Substitutions in a minibinder against a Verrucomicrobiota phosphotyrosine protein phosphatase I domain-containing protein

Target sequence: MHWLGELLPVGTTRPTTRVRSLQPPAFPGSTSTMKGAAYKEVLFICTGNFYRSRFAEAVFNHEARRLGLPWRAFSRGLAIHLVTSPLSPITIAALEERGIALDCTGPDRCPLTEADLRRAARRIALKEEEHRPYFARLFPAWEHRVQYWHFHDRDVAPPEVVLPRIEKRVRKLISKLTKAAKVL

Starting minibinder, 64 residues: MSEKQLEYFLDNFEKQFEIFFYLIKNGSDPEEILDMKQMMIDNYEDFLDDFEEYLEEEYYEKRQ

The binder began with two helices laid against the target. Helix 1 met target E128, E129, R132, H144, Y148 and H150. Helix 2 followed the target loop from R145 to H150 and paired its acidic side chains with target R122, R145, R169, K172 and K176. Nothing here was measured: both the structures and the effects on binding are computational predictions.

1. The first variant, Q5M, replaced a helix 1 glutamine that lay against target H150 and hydrogen-bonded to it. Predicted affinity was essentially unchanged, and the starting design remained the current lead. In a shifted pose, methionine kept the packing without the hydrogen bond, suggesting that this bond was dispensable.

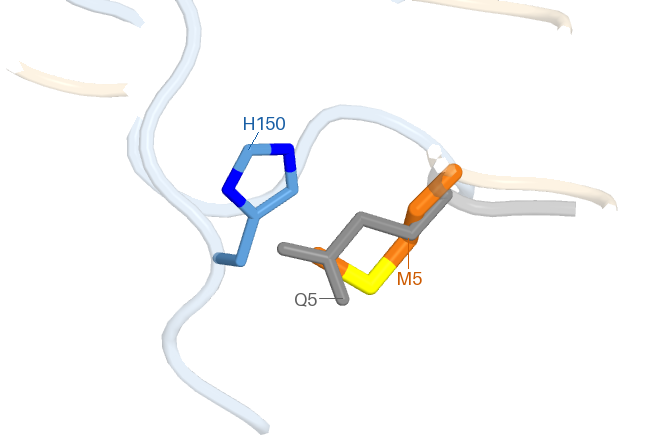
Binder Q5M beside target H150, with the old side chain gray, the new one orange and target residues blue. These views use one predicted model apiece and draw its polar contacts as dashes; the text follows the consensus of the predictions, so the two can differ.

2. Y8D+K15R changed two helix 1 residues: the tyrosine rested on target E128, E129 and R132, and the lysine on H144. The pair was predicted to be tolerated but was not kept. Binder R15 still leaned on target H144, while binder D8 retained the backbone hydrogen bond to R132. The aspartate offered less packing and put negative charge near target E128, so the contacts do not explain the lack of a penalty.

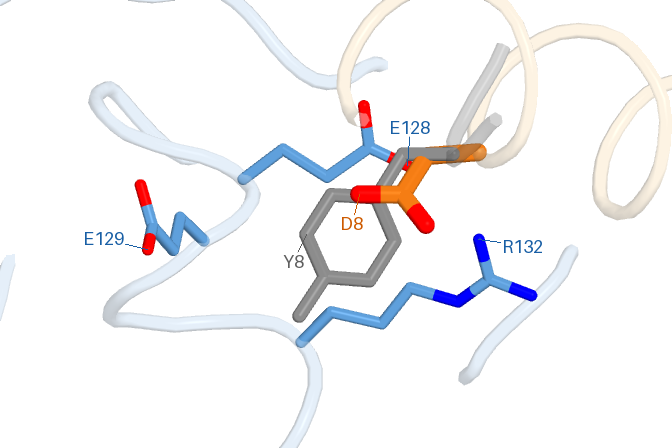
Binder Y8D with target E128, E129 and R132.

3. K25R exchanged a helix 1 lysine that had no lasting contact with the target. Computed binding stayed level, leaving the current lead in place. Although the binder moved, arginine found no regular partner either, which probably explains the indifference.

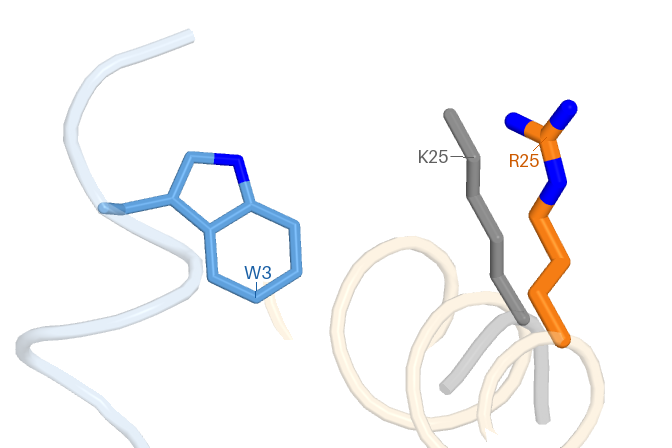
Binder K25R with target W3.

4. In L23V+D46Y, the helix 1 leucine had only grazed target P9, whereas the helix 2 aspartate hydrogen-bonded to Q147 and W149 and formed a salt bridge with R169. The modelled interface was about as good as before, and neither substitution was retained. Valine brushed target R145, and tyrosine packed against W149, H150 and R169, hydrogen-bonding to H150. As the pose shifted, binder Q5 lost its own bond to that histidine, so gains and losses may have cancelled.

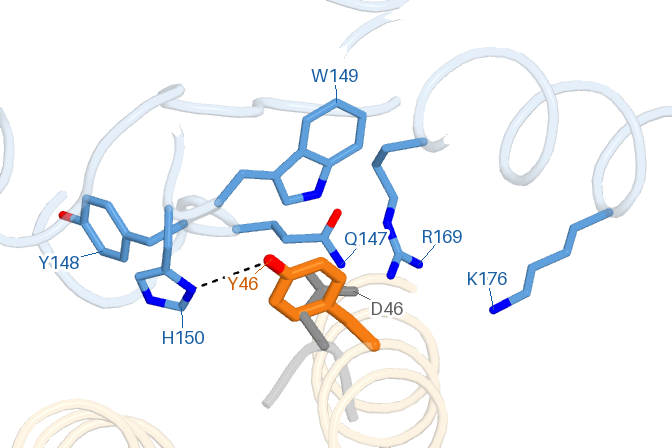
Binder D46Y with target Q147, W149, H150 and R169.

5. Y22E+K25R combined the earlier lysine exchange with replacement of a helix 1 tyrosine that sat against target L8. Predicted affinity hardly moved, and the starting design stayed. Neither new side chain held on to the target, and the repositioned binder lost the hydrogen bond from its Q5 to target H150. The tyrosine's packing apparently contributed little.

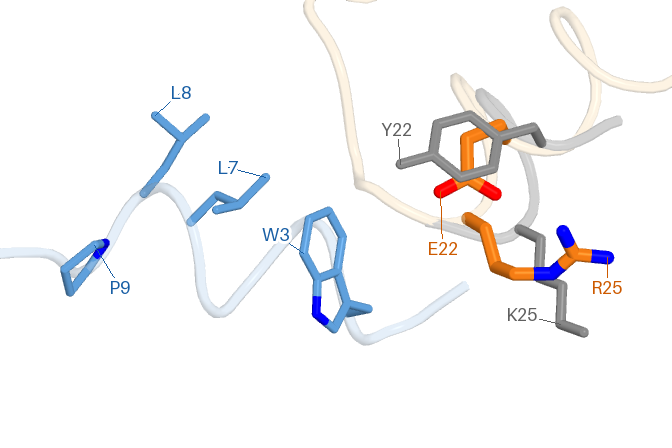
Binder Y22E+K25R with target W3, L7, L8 and P9.

6. D46T replaced the helix 2 aspartate that engaged target Q147, W149 and R169. The modelled interface improved, and this variant became the current lead. Threonine kept only the hydrogen bond to target Q147, so the contacts alone do not account for the gain. Perhaps a compact, neutral side chain was cheaper to shield from water beside this loop than a carboxylate.

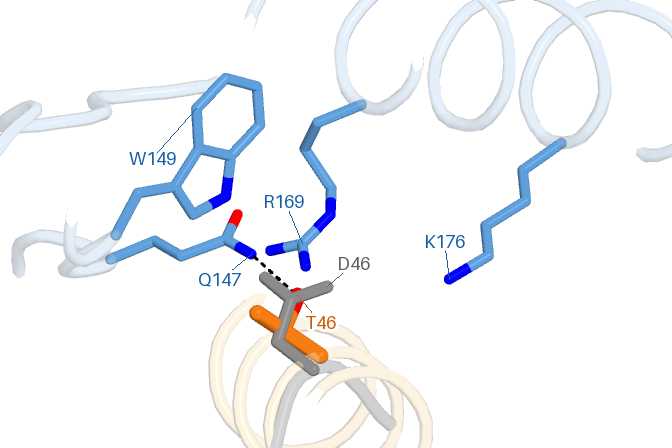
Binder D46T with target Q147, W149, R169 and K176.

7. N12L+Y22D altered helix 1 of the current lead, where the asparagine hydrogen-bonded to target E128 and H144 and the tyrosine now lay on L7 and P9. Computed binding was much the same, and the pair was set aside. Aspartate made no persistent contact, while leucine settled against target R132, H144 and Y148. The pose shifted, adding a bond from binder N43 to the target Y148 backbone but costing binder K4 its packing on E129. Nonpolar contact may have made up for the asparagine's hydrogen bonds.

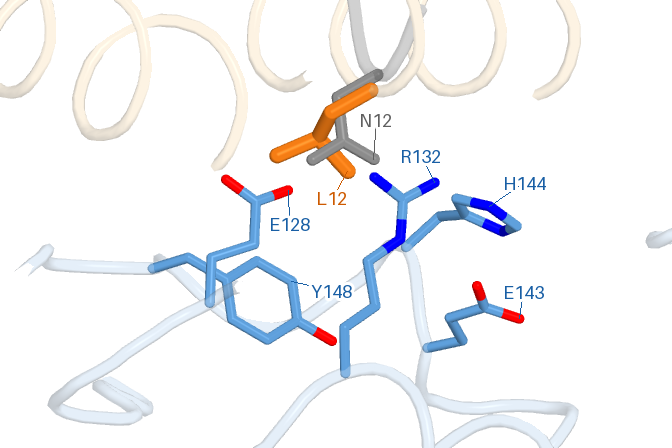
Binder N12L with target E128, R132, H144 and Y148, the old binder superimposed on the new pose.

8. Q16N+Y22D again removed the tyrosine from target L7 and P9, and shortened a helix 1 glutamine that packed against target H144 and bonded to its backbone. The combination was predicted to be tolerated, without displacing the current lead. Asparagine preserved the backbone bond but not the packing, and aspartate was again disengaged. Neither lost contact seemed essential.

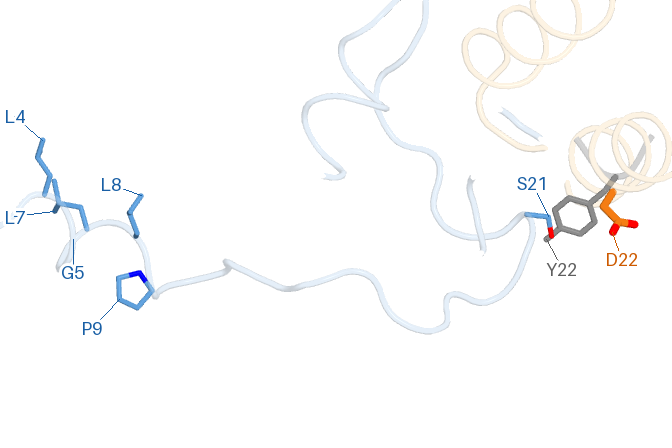
Binder Y22D with target L7, L8 and P9.

9. T46S+E53R changed two helix 2 residues: the threonine bonded to target Q147, and a glutamate at the fringe of target K168 and R169. Predicted affinity was lower, and the variant was dropped. In an altered pose, serine only skimmed target Q147, Y148, W149 and R169, and arginine had no stable partner. New contacts elsewhere, including a salt bridge from binder D35 to target R145, did not compensate. Either the missing methyl group or positive charge near a basic patch could have been responsible.

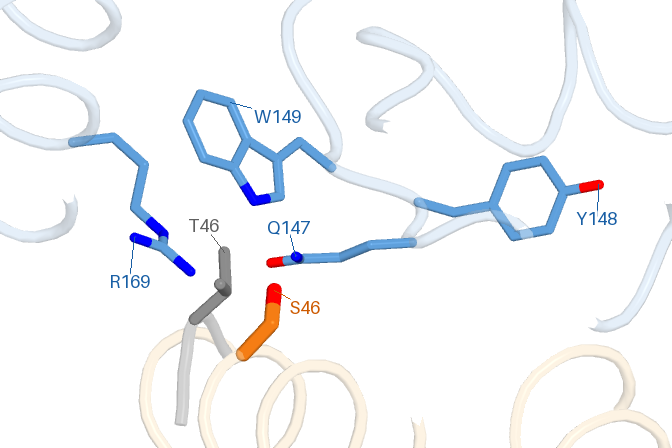
Binder T46S with target Q147, Y148, W149 and R169.

10. L23P+S28G replaced a helix 1 leucine, by now resting on target P9, and a loop serine that lightly touched the same proline. This variant was expected to be a weaker binder and was discarded. Neither new residue maintained contact, and although the shifted binder gained some interactions along helix 2, its E32 lost the salt bridge to target R145. Proline tends to disrupt helices and glycine loosens loops, so either may have disturbed the binder's shape.

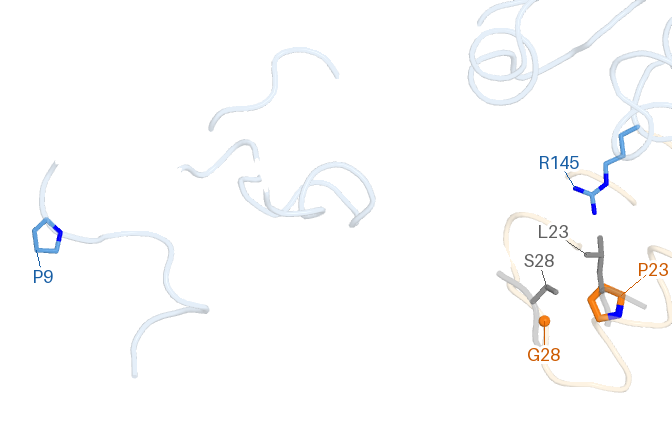
Binder L23P+S28G with target P9 and R145.

11. Q16N, this time alone, shortened the glutamine that lay against target H144 and bonded to its backbone. Computed binding held steady, and the current lead was unchanged. The bond again survived without the packing, while helix 2 contacts rearranged, with binder D50 gaining a hydrogen bond to target H150. Either amide appeared able to serve here.

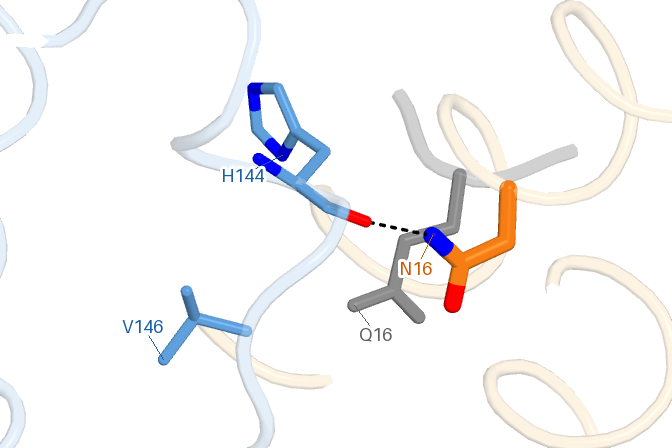
Binder Q16N with target H144 and V146.

12. Y22F removed the hydroxyl from the tyrosine lying on target L7 and P9. It was predicted to be tolerated and was not carried forward. Phenylalanine leaned on target L8 instead. Together with the acidic replacements, this suggested a position with little preference.

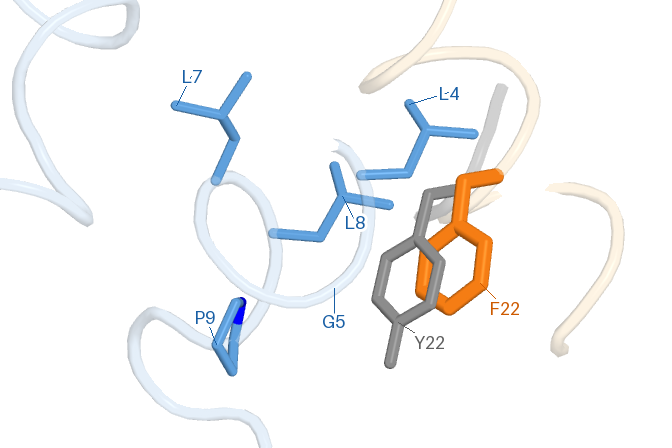
Binder Y22F with target L7, L8 and P9.

13. E18K reversed the charge of a helix 1 glutamate that just reached target L4. The modelled interface neither improved nor deteriorated appreciably, so glutamate stayed. Lysine lay against target W3, but contact with this N-terminal stretch again seemed to count for little.

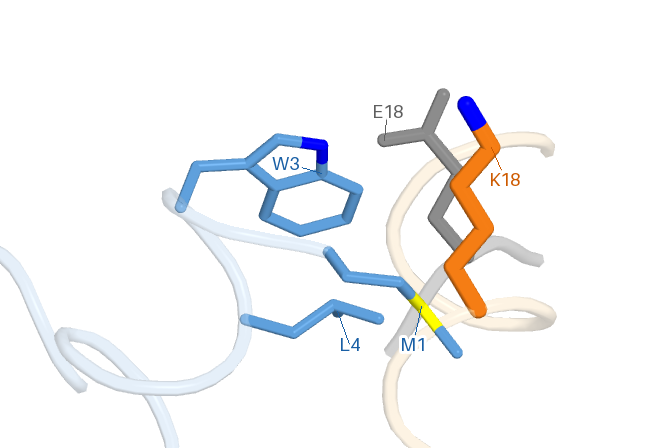
Binder E18K with target M1, W3 and L4.

14. Q5R+M39V made a substitution in each helix. In the current lead, the glutamine touched target H150 without a hydrogen bond, and the methionine covered R145 and V146. Computed binding went up, and the pair joined D46T in the current lead. Arginine both packed against target H150 and hydrogen-bonded to it, while valine kept contact with R145. Binder D42 also came against target Q147, and binder N43 bonded to the target Y148 backbone. Arginine's reach may have helped, or the smaller valine may have let helix 2 settle, but the two effects were not separated.

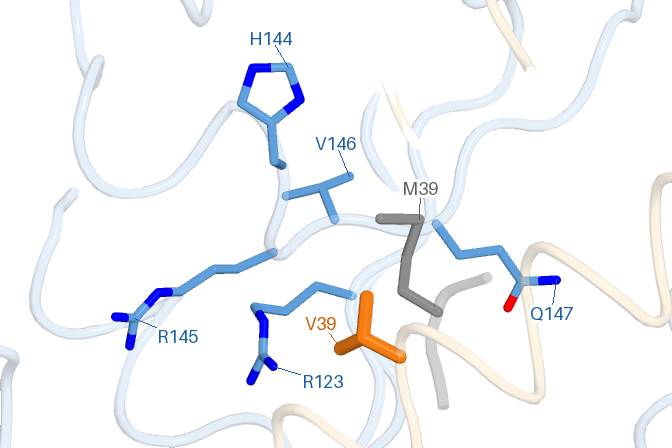
Binder M39V with target R145, V146 and Q147.

15. R5S+D50Y replaced that arginine at target H150, along with a helix 2 aspartate salt-bridged to target R169. The modelled interface deteriorated, and the current lead stood. Serine scarcely reached target H150, while tyrosine bonded to its backbone and packed against both H150 and R169. Binder D49 took over the pairing with target R169. The loss could reflect the short serine, the bulky tyrosine or both.

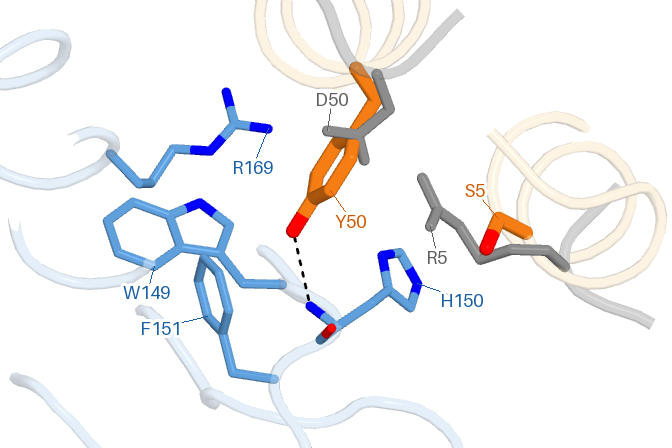
Binder R5S+D50Y with target W149, H150, F151 and R169.

16. N12W+E45W replaced the helix 1 asparagine, now hydrogen-bonded to target E128, R132 and H144, and a helix 2 glutamate paired with K176. Predicted affinity was far lower, and the variant was rejected. Binder W12 packed against target R132, H144 and Y148, and binder W45 against K176, without the former polar bonds. Binder K4 also lost its hold on target E129, and binder R5 its bond to H150. Since leucine had been tolerated at position 12, excess bulk seems a likelier problem there than lost hydrogen bonds, though the missing salt bridge at 45 may also have mattered.

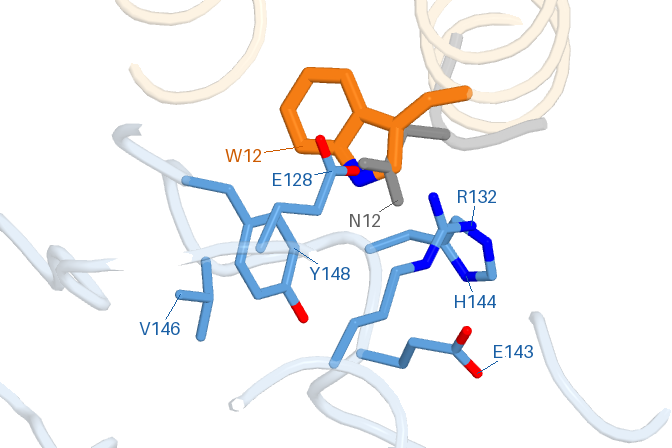
Binder N12W with target E128, R132, H144 and Y148.

The best design carried Q5R+M39V+D46T and was expected to be a much stronger binder than the starting design, with a confidently predicted interface.

Final sequence: MSEKRLEYFLDNFEKQFEIFFYLIKNGSDPEEILDMKQVMIDNYETFLDDFEEYLEEEYYEKRQ

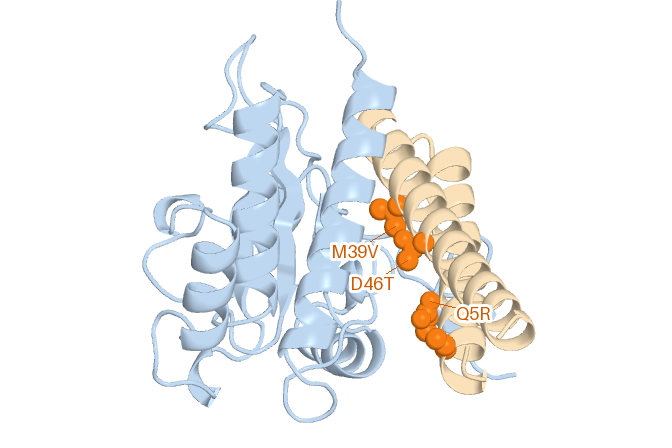
The final complex, with the target pale blue, the binder pale orange and the Q5R, M39V and D46T side chains as orange spheres.

Overall, the predictions favored a binder that held the target's H144 to H150 loop with both helices. The clearest preference was for compact, neutral threonine at binder position 46, bonded to target Q147. A long hydrogen-bond donor, arginine, at 5 and a small hydrophobe, valine, at 39 were favored as a pair. Amides at binder 12, 16 and 43 supplied hydrogen bonds to the loop, although leucine could stand in at 12. Binder K4, Y8 and D11 covered the target helix bearing E128, E129 and R132, while acids at binder 32, 35, 42, 45, 49 and 50 matched the surrounding arginines and lysines; none of these was tested alone.

Binder positions 18, 22 and 25 were permissive in the models. The predictions argued against tryptophans at 12 and 45, serine at 46 with arginine at 53, serine at 5 with tyrosine at 50, and proline at 23 with glycine at 28, each seen only as a pair.